Mutating a minibinder against 5-formyltetrahydrofolate cyclo-ligase

A proline set in a helix, its nonpolar ring next to an arginine, marked one side of the site on the target, 5-formyltetrahydrofolate cyclo-ligase from Hyphomicrobiales. A second target helix mixed greasy side chains with glutamates. The binder was a 64-residue minibinder. All structures were predicted, and each effect came from comparing modelled interfaces, with nothing measured.

Target sequence: MSLADEKNALRKRALAARDALSMEGRIESSVALVSIAAANIEIEPGQIVAGYHPIRSELDPRPLMAELATLGARLCLPVVMGETSMEFRDLVRGAPMVASGFGTIGPDDDAQVVDPDHILLPLSAFDRQGNRLGYGAGFYDRAIAALEGRGMKTRLWGLSFAVQEADNVPRGEHDRVLHGIATETEWIPVSP

Starting binder sequence: MEELRKRMKDLSEKDKRIVENLYNYLMNEYGDPYGPFDKSSKEWKKLVERILARFIERVKRRNR

A model of the two together, with the target as the first chain:
């Protein structure tokens, strides 16, 4: 009925479909995605890519992050900074990792804060027009808005299992649209 | 890894590197540093090798 109710219903259905995947299937799909995404996400050496530490049954982006780093990317992870804000901190091999809100893990306070050129986004659902649902807290949308306010032209890439596709994701006026989506079976470019 | 090497014979050097990096990640870094996942088990190694064998075949099909 309401936009929020439609989003919640779709989120629940898509997350149930994701949760039904076996652990082996999720690992295999996260691996299969690497060649699909790396062929289509164009990295210039030195560009910064924000990944994420997977929680629950999320697609694991870390194999893709490692490949992008081999192609010259610097990596960062989001860290929740209280109830509403999120920043991106440089991910350096061997540096301390600490708990970061909502059950994820990220670099500690000593890590450099950076602005990513690319963000790999976890999704609950997506459609072929690049609309997406997250988990409902709005951290990515606010972080993206802040990056835009600082003049960044950050590219947004959705990472998802194919079963999370919806015919039509309900969209609010200020919801950010993805530039492309990778699944374990295909690359879905989004036309501007 | 020896079983995968034969399958990798005809891959480009780029694709061989990708497979080697995936193997190292799955065998050494997969999971959560605070989690209890046992990457040393024979069952895990067999799963990793099966997954990567399938990945290699997918890459070969895409490169044709």
């Amino acid at each position: 009925m309401s936009l929020a109710d439609e989003k919640n219903a779709l989120r629940k259905r898509a997350l149930a479909a994701r949760d039904a995947l076996s652990m082996e299937g999720r690992i295999e799909s996260s691996v299969a995605l690497v060649s699909i995404a790396a062929a289509n996400i164009e990295i210039e050496p030195g560009q910064i890519v924000a990944g994420y530490h997977p929680i629950r049954s999320e697609l694991d982006p870390r194999p893709l992050m490692a490949e992008l780093a081999t192609l010259g990317a610097r990596l960062c992870l989001p860290v929740v900074m209280g109830e509403t804000s999120m920043e991106f901190r440089d991910l350096v091999r061997g540096a301390p990792m600490v708990a970061s809100g909502f059950g994820t893990i990220g670099p500690d306070d000593d890590a450099q804060v950076v602005d990513p050129d690319h963000i790999l986004l976890p999704l609950s659902a997506f459609d072929r027009q690049g609309n997406r649902l997250g988990y409902g807290a709005g951290f990515y949308d606010r972080a993206i808005a802040a990056l835009e306010g600082r003049g960044m032209k950050t590219r947004l890439w959705g990472l998802s299992f194919a079963v999370q596709e919806a015919d039509n994701v309900p969209r609010g006026e200020h919801d950010r649209v993805l530039h492309g989506i990778a699944t374990e079976t295909e690359w879905i470019p989004v036309s501007p | 890894m020896e079983e995968l090497r034969k399958r990798m014979k005809d891959l480009s050097e780029k694709d061989k590197r990708i497979v080697e990096n995936l193997y190292n990640y799955l065998m050494n870094e997969y999971g959560d540093p605070y989690g209890p996942f046992d990457k040393s088990s024979k069952e895990w190694k067999k799963l990793v090798e099966r997954i990567l064998a399938r990945f290699i075949e997918r890459v070969k099909r895409r490169n044709r």

In the starting model, binder helix 2 lay against the target's D60, R62, P63, E67 and T70, and reached across to M23 and I27. Binder helix 3 ran along the target helix from E24 to S35, setting I51 and F55 against its nonpolar residues and R50, R54 and R58 against its glutamates. Each variant was made from the running best and compared with it. All mutations were in the binder.

Variant 1. R62->M probably improved binding, according to the prediction. The binder's arginine, on helix 3, had hydrogen-bonded to target S35, whereas the methionine only grazed that serine. Losing a hydrogen bond did not explain a gain, though an uncharged, flexible side chain may have been easier to accommodate at this edge of the site. M62 was carried forward.

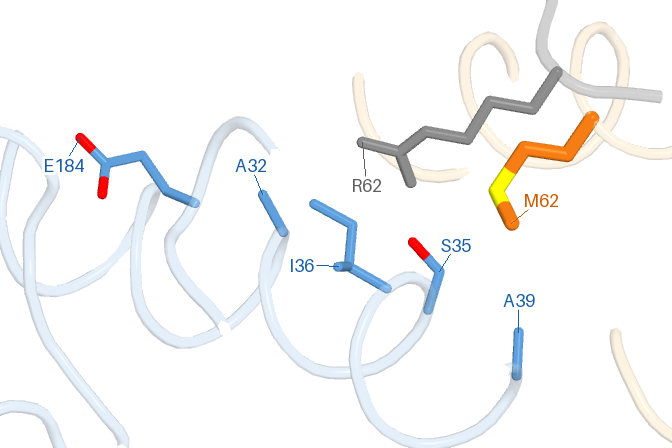
Binder R62->M near target S35, I36 and E184, with the old side chain in gray, the new one in orange and target residues in blue. The close-ups each come from a single predicted structure, whose polar contacts are dashed; some don't hold up in repeat predictions, and the text doesn't count them.

Variant 2. When F55->L and R58->F were introduced, the predicted verdict for binding was essentially no change. On helix 3, F55 had spanned target V31, A32 and S35, while the smaller leucine reached only A32. The new F58 left target A32 for I36 and T185. Helix 2 also traded contacts: N21 gained a hydrogen bond to target E67, and Y25 lost its bond to target D60. Gains and losses may have cancelled, and the running best stayed as it was.

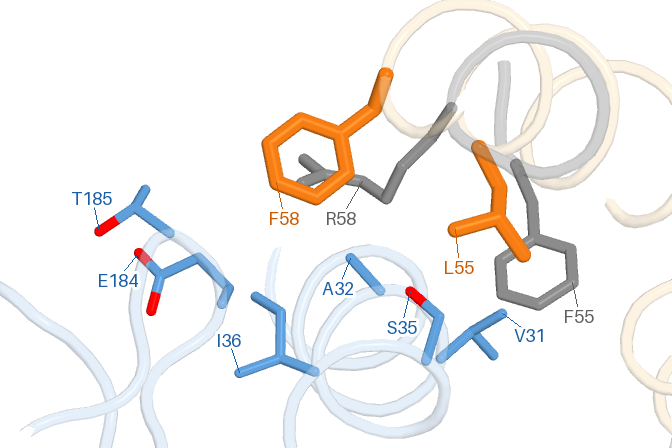
Binder F55->L and R58->F beside target V31, A32, S35, I36 and T185.

Variant 3. With L26->H, R50->P, I51->F and M62->Q, the complex was predicted to form far less readily. No reliable binding position emerged. R50 had made a salt bridge to target E24, and I51 had nestled against target I27, E28 and V31, while L26 and M62 had made only slight contact. Proline lacks the backbone NH that a helix needs, so it may have disrupted helix 3, but a crowded F51 or a polar H26 could also have contributed. The set was dropped.

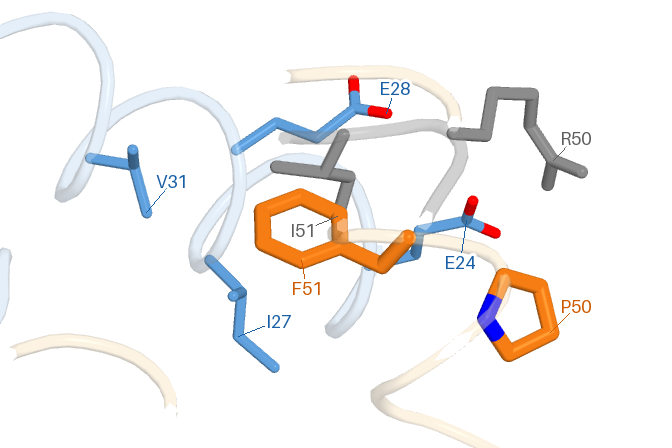
Binder R50->P and I51->F with target E24, I27, E28 and V31.

Variant 4. Y25->L probably impaired binding in the model. The tyrosine, on helix 2, had hydrogen-bonded to target D60 and R62 and rested against the target's R62 and P63. Leucine, with no hydroxyl, kept only the proline contact. Binder Y34 shifted onto target M23, I27 and D60, but that apparently did not make up for the lost polar contacts. The running best kept Y25.

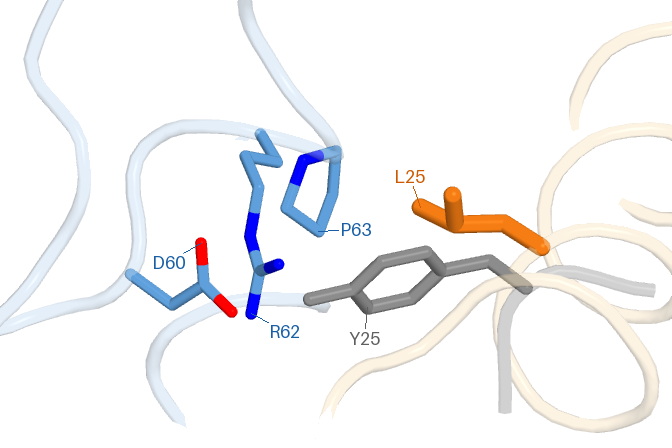
Binder Y25->L beside target D60, R62 and P63.

Variant 5. On introducing F37->W and M62->Y, the computed verdict for binding was impairment. Tryptophan leaned on target M23 just as the phenylalanine had, so the larger ring found no new partner. Y62 lost even the light touch that methionine had made on target S35. Extra aromatic bulk seemed unhelpful at these two ends of the interface, although the cost could not be assigned to either mutation. Neither was kept.

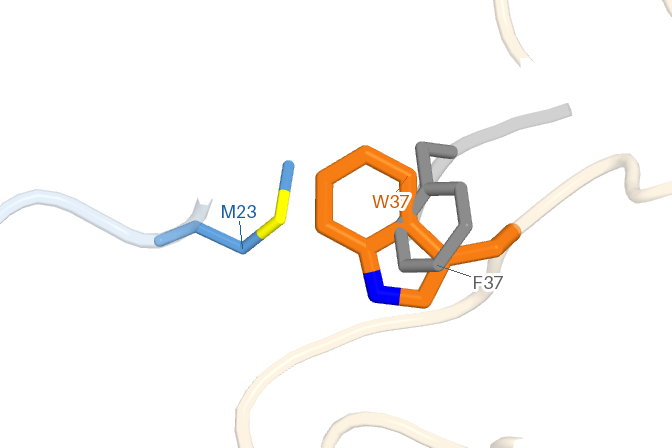
Binder F37->W next to target M23.

Variant 6. After K14->E, L26->M, L52->P and R58->K, the complex was expected to form far less readily. The model could not place the binder with confidence. Of the old residues, only R58 had made firm contact, with target A32; K14 had brushed target E67, and L26 and L52 had brushed target V31. A proline in the middle of helix 3 was again a plausible cause, and E14 would have put a negative charge near the target's E67. All four were discarded.

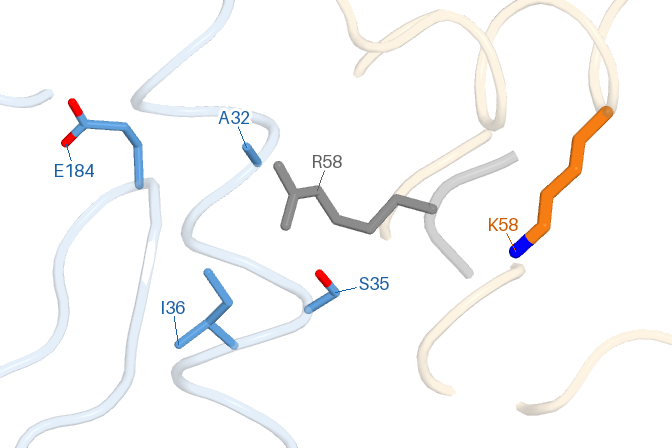
Binder R58->K, laid onto the earlier design's pose, with target A32, S35, I36 and E184.

Variant 7. Y25->L together with P33->E probably improved predicted binding. L25 again kept only target P63. P33 had scarcely reached target R56, but the glutamate formed a salt bridge with target R62, and binder Y30 moved off target I27 to contact P63 and hydrogen-bond to D60. The target's D60 and R62 thus regained the polar partners that Y25 had supplied. Since Y25->L alone had done worse on the same background, P33->E made the difference, perhaps through both its charge and the removal of a proline from helix 2. Both mutations entered the running best.

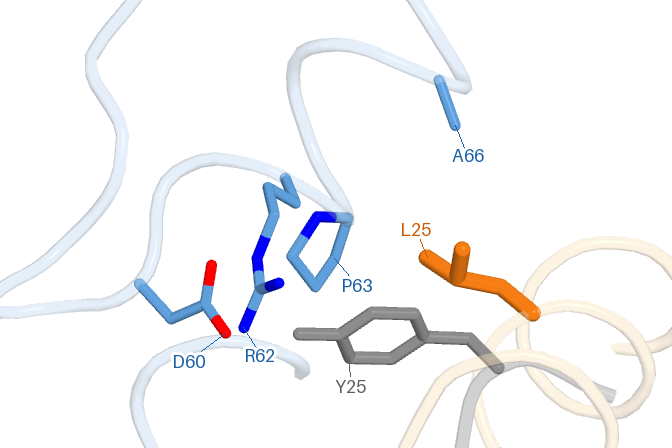
Binder Y25->L with target D60, R62, P63 and A66.

Variant 8. When N21->Y and I51->A were introduced, the predicted verdict for binding was severe impairment. No dependable pose remained. N21 had only skimmed target T70, whereas I51 had sat among target E24, I27, E28 and V31. Alanine would have left a hollow in that central patch, which seemed the likelier cause, though the bulky Y21 was not tested separately. The pair was dropped.

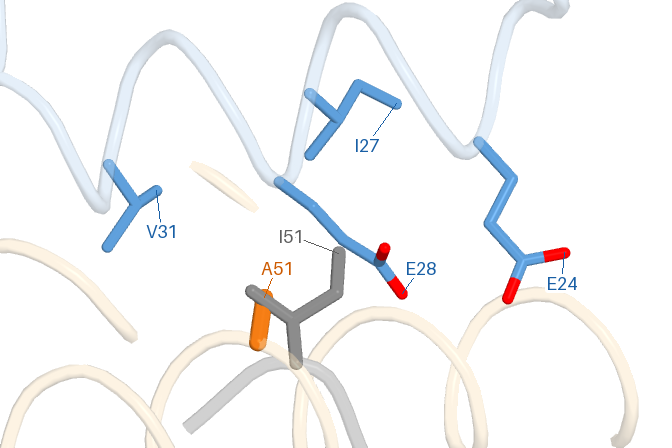
Binder I51->A facing target E24, I27, E28 and V31.

Variant 9. With L22->E and L47->Y, the complex was computed to form far less readily. Its arrangement became uncertain. L22 on helix 2 had lain against target P63, and L47 on helix 3 against target E24. Burying a carboxylate beside a proline ring would be costly, and tyrosine may have fitted poorly in the space that leucine had filled. Both leucines were retained.

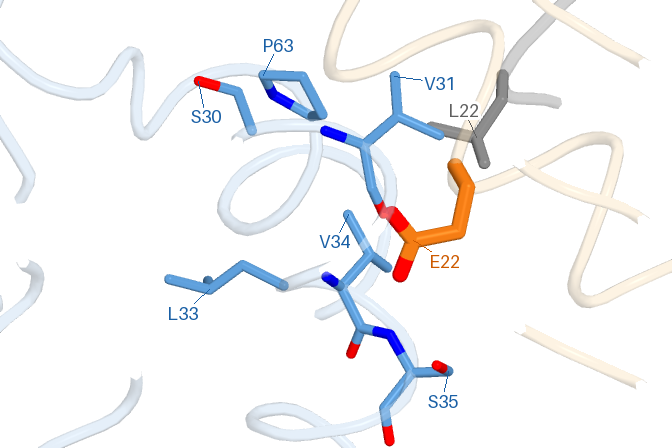
Binder L22->E, laid onto the earlier design's pose, near target V31, V34 and P63.

Variant 10. R54->H with R58->Y probably impaired binding greatly, by the prediction. The binder no longer had a well-defined position. R54 had formed salt bridges with target E24 and E28, and R58 had lain on target A32 while hydrogen-bonding to the backbone of target E184. Histidine is shorter and mostly neutral, so it was unlikely to replace those bridges. A ring at position 58 had been tolerated in variant 2, which tentatively pointed to R54 as the greater loss. Both arginines stayed.

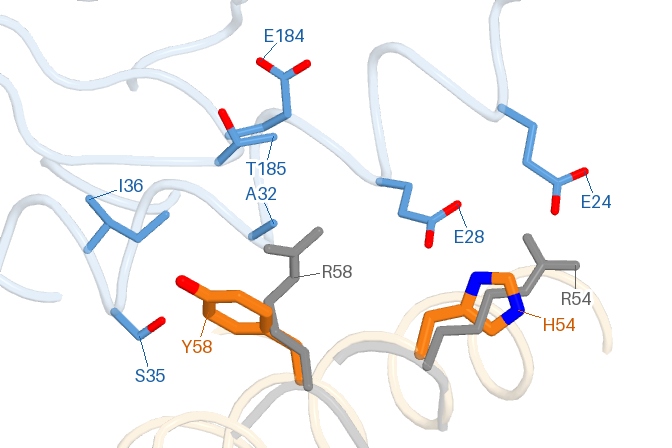
Binder R54->H and R58->Y, laid onto the earlier design's pose, with target E24, E28, A32 and E184.

Variant 11. When L47->Q was introduced, the modelled verdict for binding was heavy impairment. Leucine had pressed against target E24, and glutamine hardly reached it. As a lone mutation, this showed that the position mattered. A glutamate has a nonpolar stem as well as a charged tip, and a compact, greasy side chain presumably suited that stem or steadied helix 3. L47 was kept.

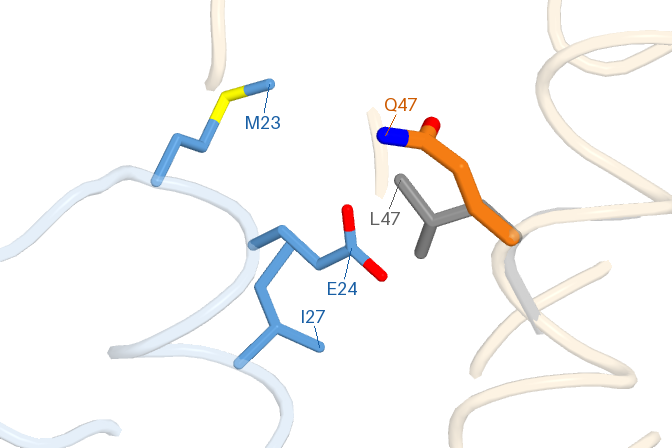
Binder L47->Q with target M23, E24 and I27.

Variant 12. After N21->M and D38->Y, the complex was predicted to form more readily. N21 had made only glancing contact with target T70, but the longer, nonpolar methionine settled against target A66 and E67. D38, in a binder loop, had had no stable partner, while the tyrosine covered target M23 and E24 and hydrogen-bonded to E24. Binder L26 also closed on target V31, although F37 left target M23 and R50 lost its salt bridge to target E24. Either new side chain could have driven the gain, and both were carried forward.

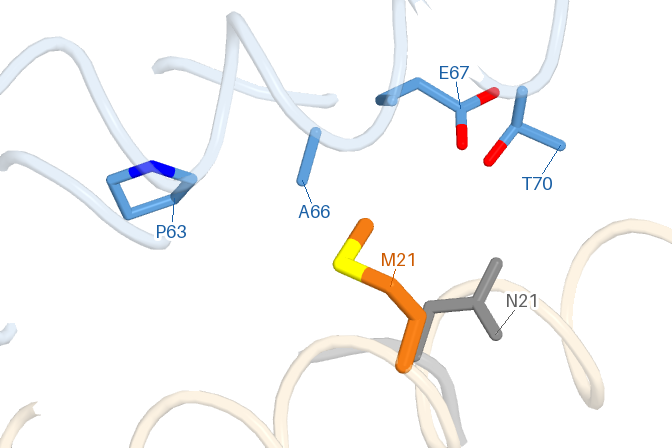
Binder N21->M beside target P63, A66, E67 and T70.

Variant 13. Y34->L plus K39->G probably weakened predicted binding by a large margin. Leucine touched target M23 and I27 as the tyrosine had, and glycine gave up only a faint contact with target E24, so the direct contacts explained little. Binder Y38, however, lost its hydrogen bond to target E24. A flexible glycine next to it may have loosened the loop, or the ring of Y34 may have supported it. Neither mutation was kept.

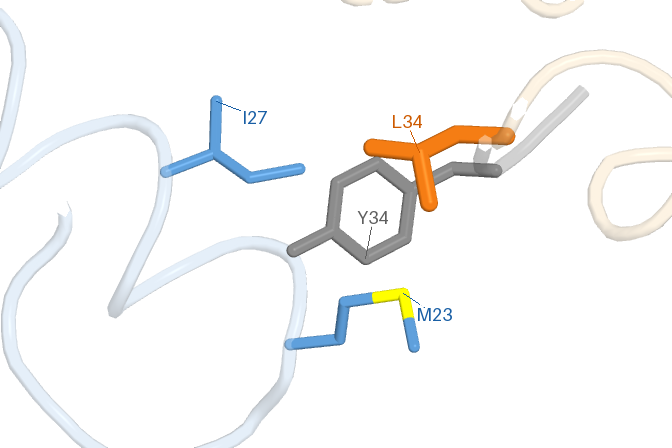
Binder Y34->L against target M23 and I27.

Variant 14. On introducing E33->F and Y34->I, the computed verdict for binding was major impairment. Phenylalanine could not replace the salt bridge from E33 to target R62 and found no lasting contact. I34 kept target M23 but lost I27, as did binder Y30. The result agreed with variant 7 on the value of E33, though this was also another loss involving the removal of Y34. The running best was unchanged.

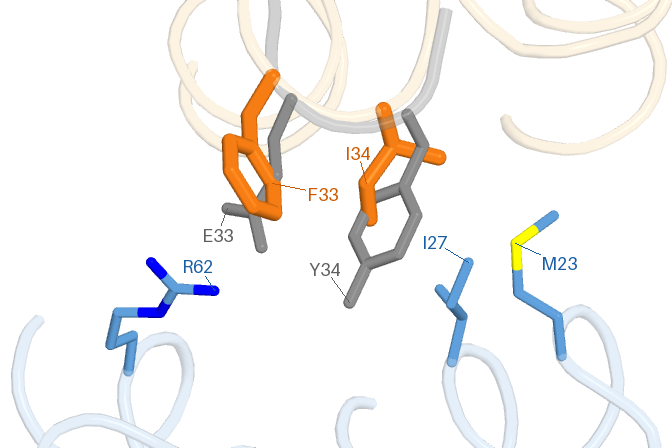
Binder E33->F and Y34->I with target M23, I27 and R62.

Variant 15. With I18->M, Y30->I, F37->K and R64->Q, the complex was expected to form more readily. M18 rested on target E67 as isoleucine had. I30 gave up the tyrosine's contact with target I27 and its hydrogen bond to target D60, and lay against the target's R62 and P63. Positions 37 and 64 had no steady partner before or after. On helix 3, F55 gained target A32, and R58 regained its bond to the backbone of target E184. The binder may have seated better overall, but no single mutation could be credited. All four were kept.

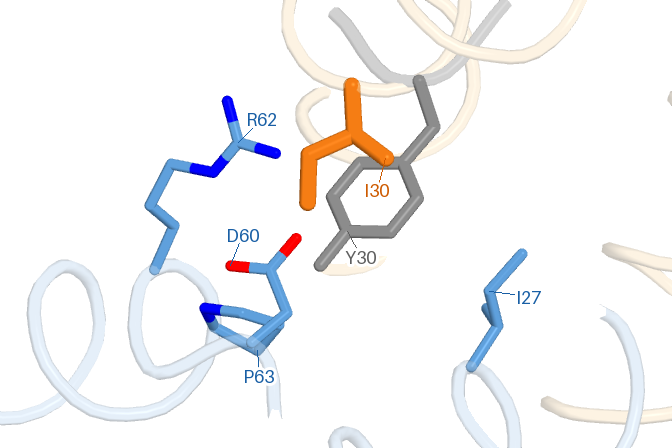
Binder Y30->I with target I27, D60, R62 and P63.

Variant 15 was the best design overall, with a confidently modelled interface and much better predicted binding than the start. It carried I18->M, N21->M, Y25->L, Y30->I, P33->E, F37->K, D38->Y, R62->M and R64->Q.

Final binder sequence: MEELRKRMKDLSEKDKRMVEMLYNLLMNEIGDEYGPKYKSSKEWKKLVERILARFIERVKRMNQ

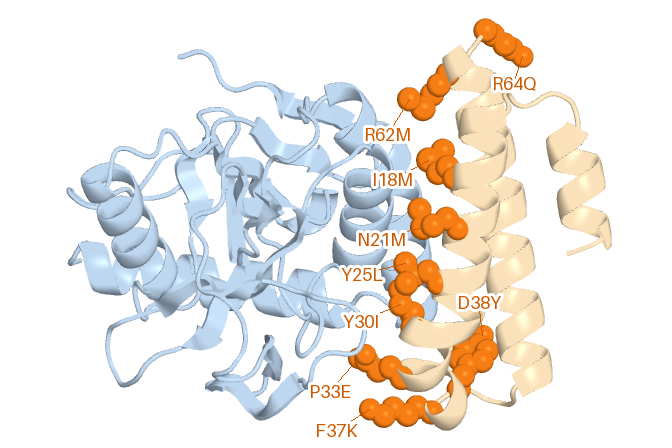
The final complex, with the target in pale blue, the binder in pale orange and side chains that differed from the start as orange spheres.

For this target, the predictions favored nonpolar cover on both helices, bordered by matching polar groups. Binder L22, L25 and I30 surrounded target P63, with E33 pairing with target R62, and M18 and M21 lay along target E67. Against the other helix, the favored set was aliphatic L47 and I51, aromatic Y34, W44 and F55, and R54 opposite target E28, with Y38 hydrogen-bonding to target E24 and R58 to the backbone of target E184. Methionine was preferred to arginine at binder position 62.

The predictions argued most directly against glutamine at binder position 47 and against removing Y25 without another polar partner for target R62. Less certainly, because these came with other mutations, they disfavored prolines in helix 3, a negative charge at 22, alanine or phenylalanine at 51, glycine at 39, and the loss of E33, Y34 or R54.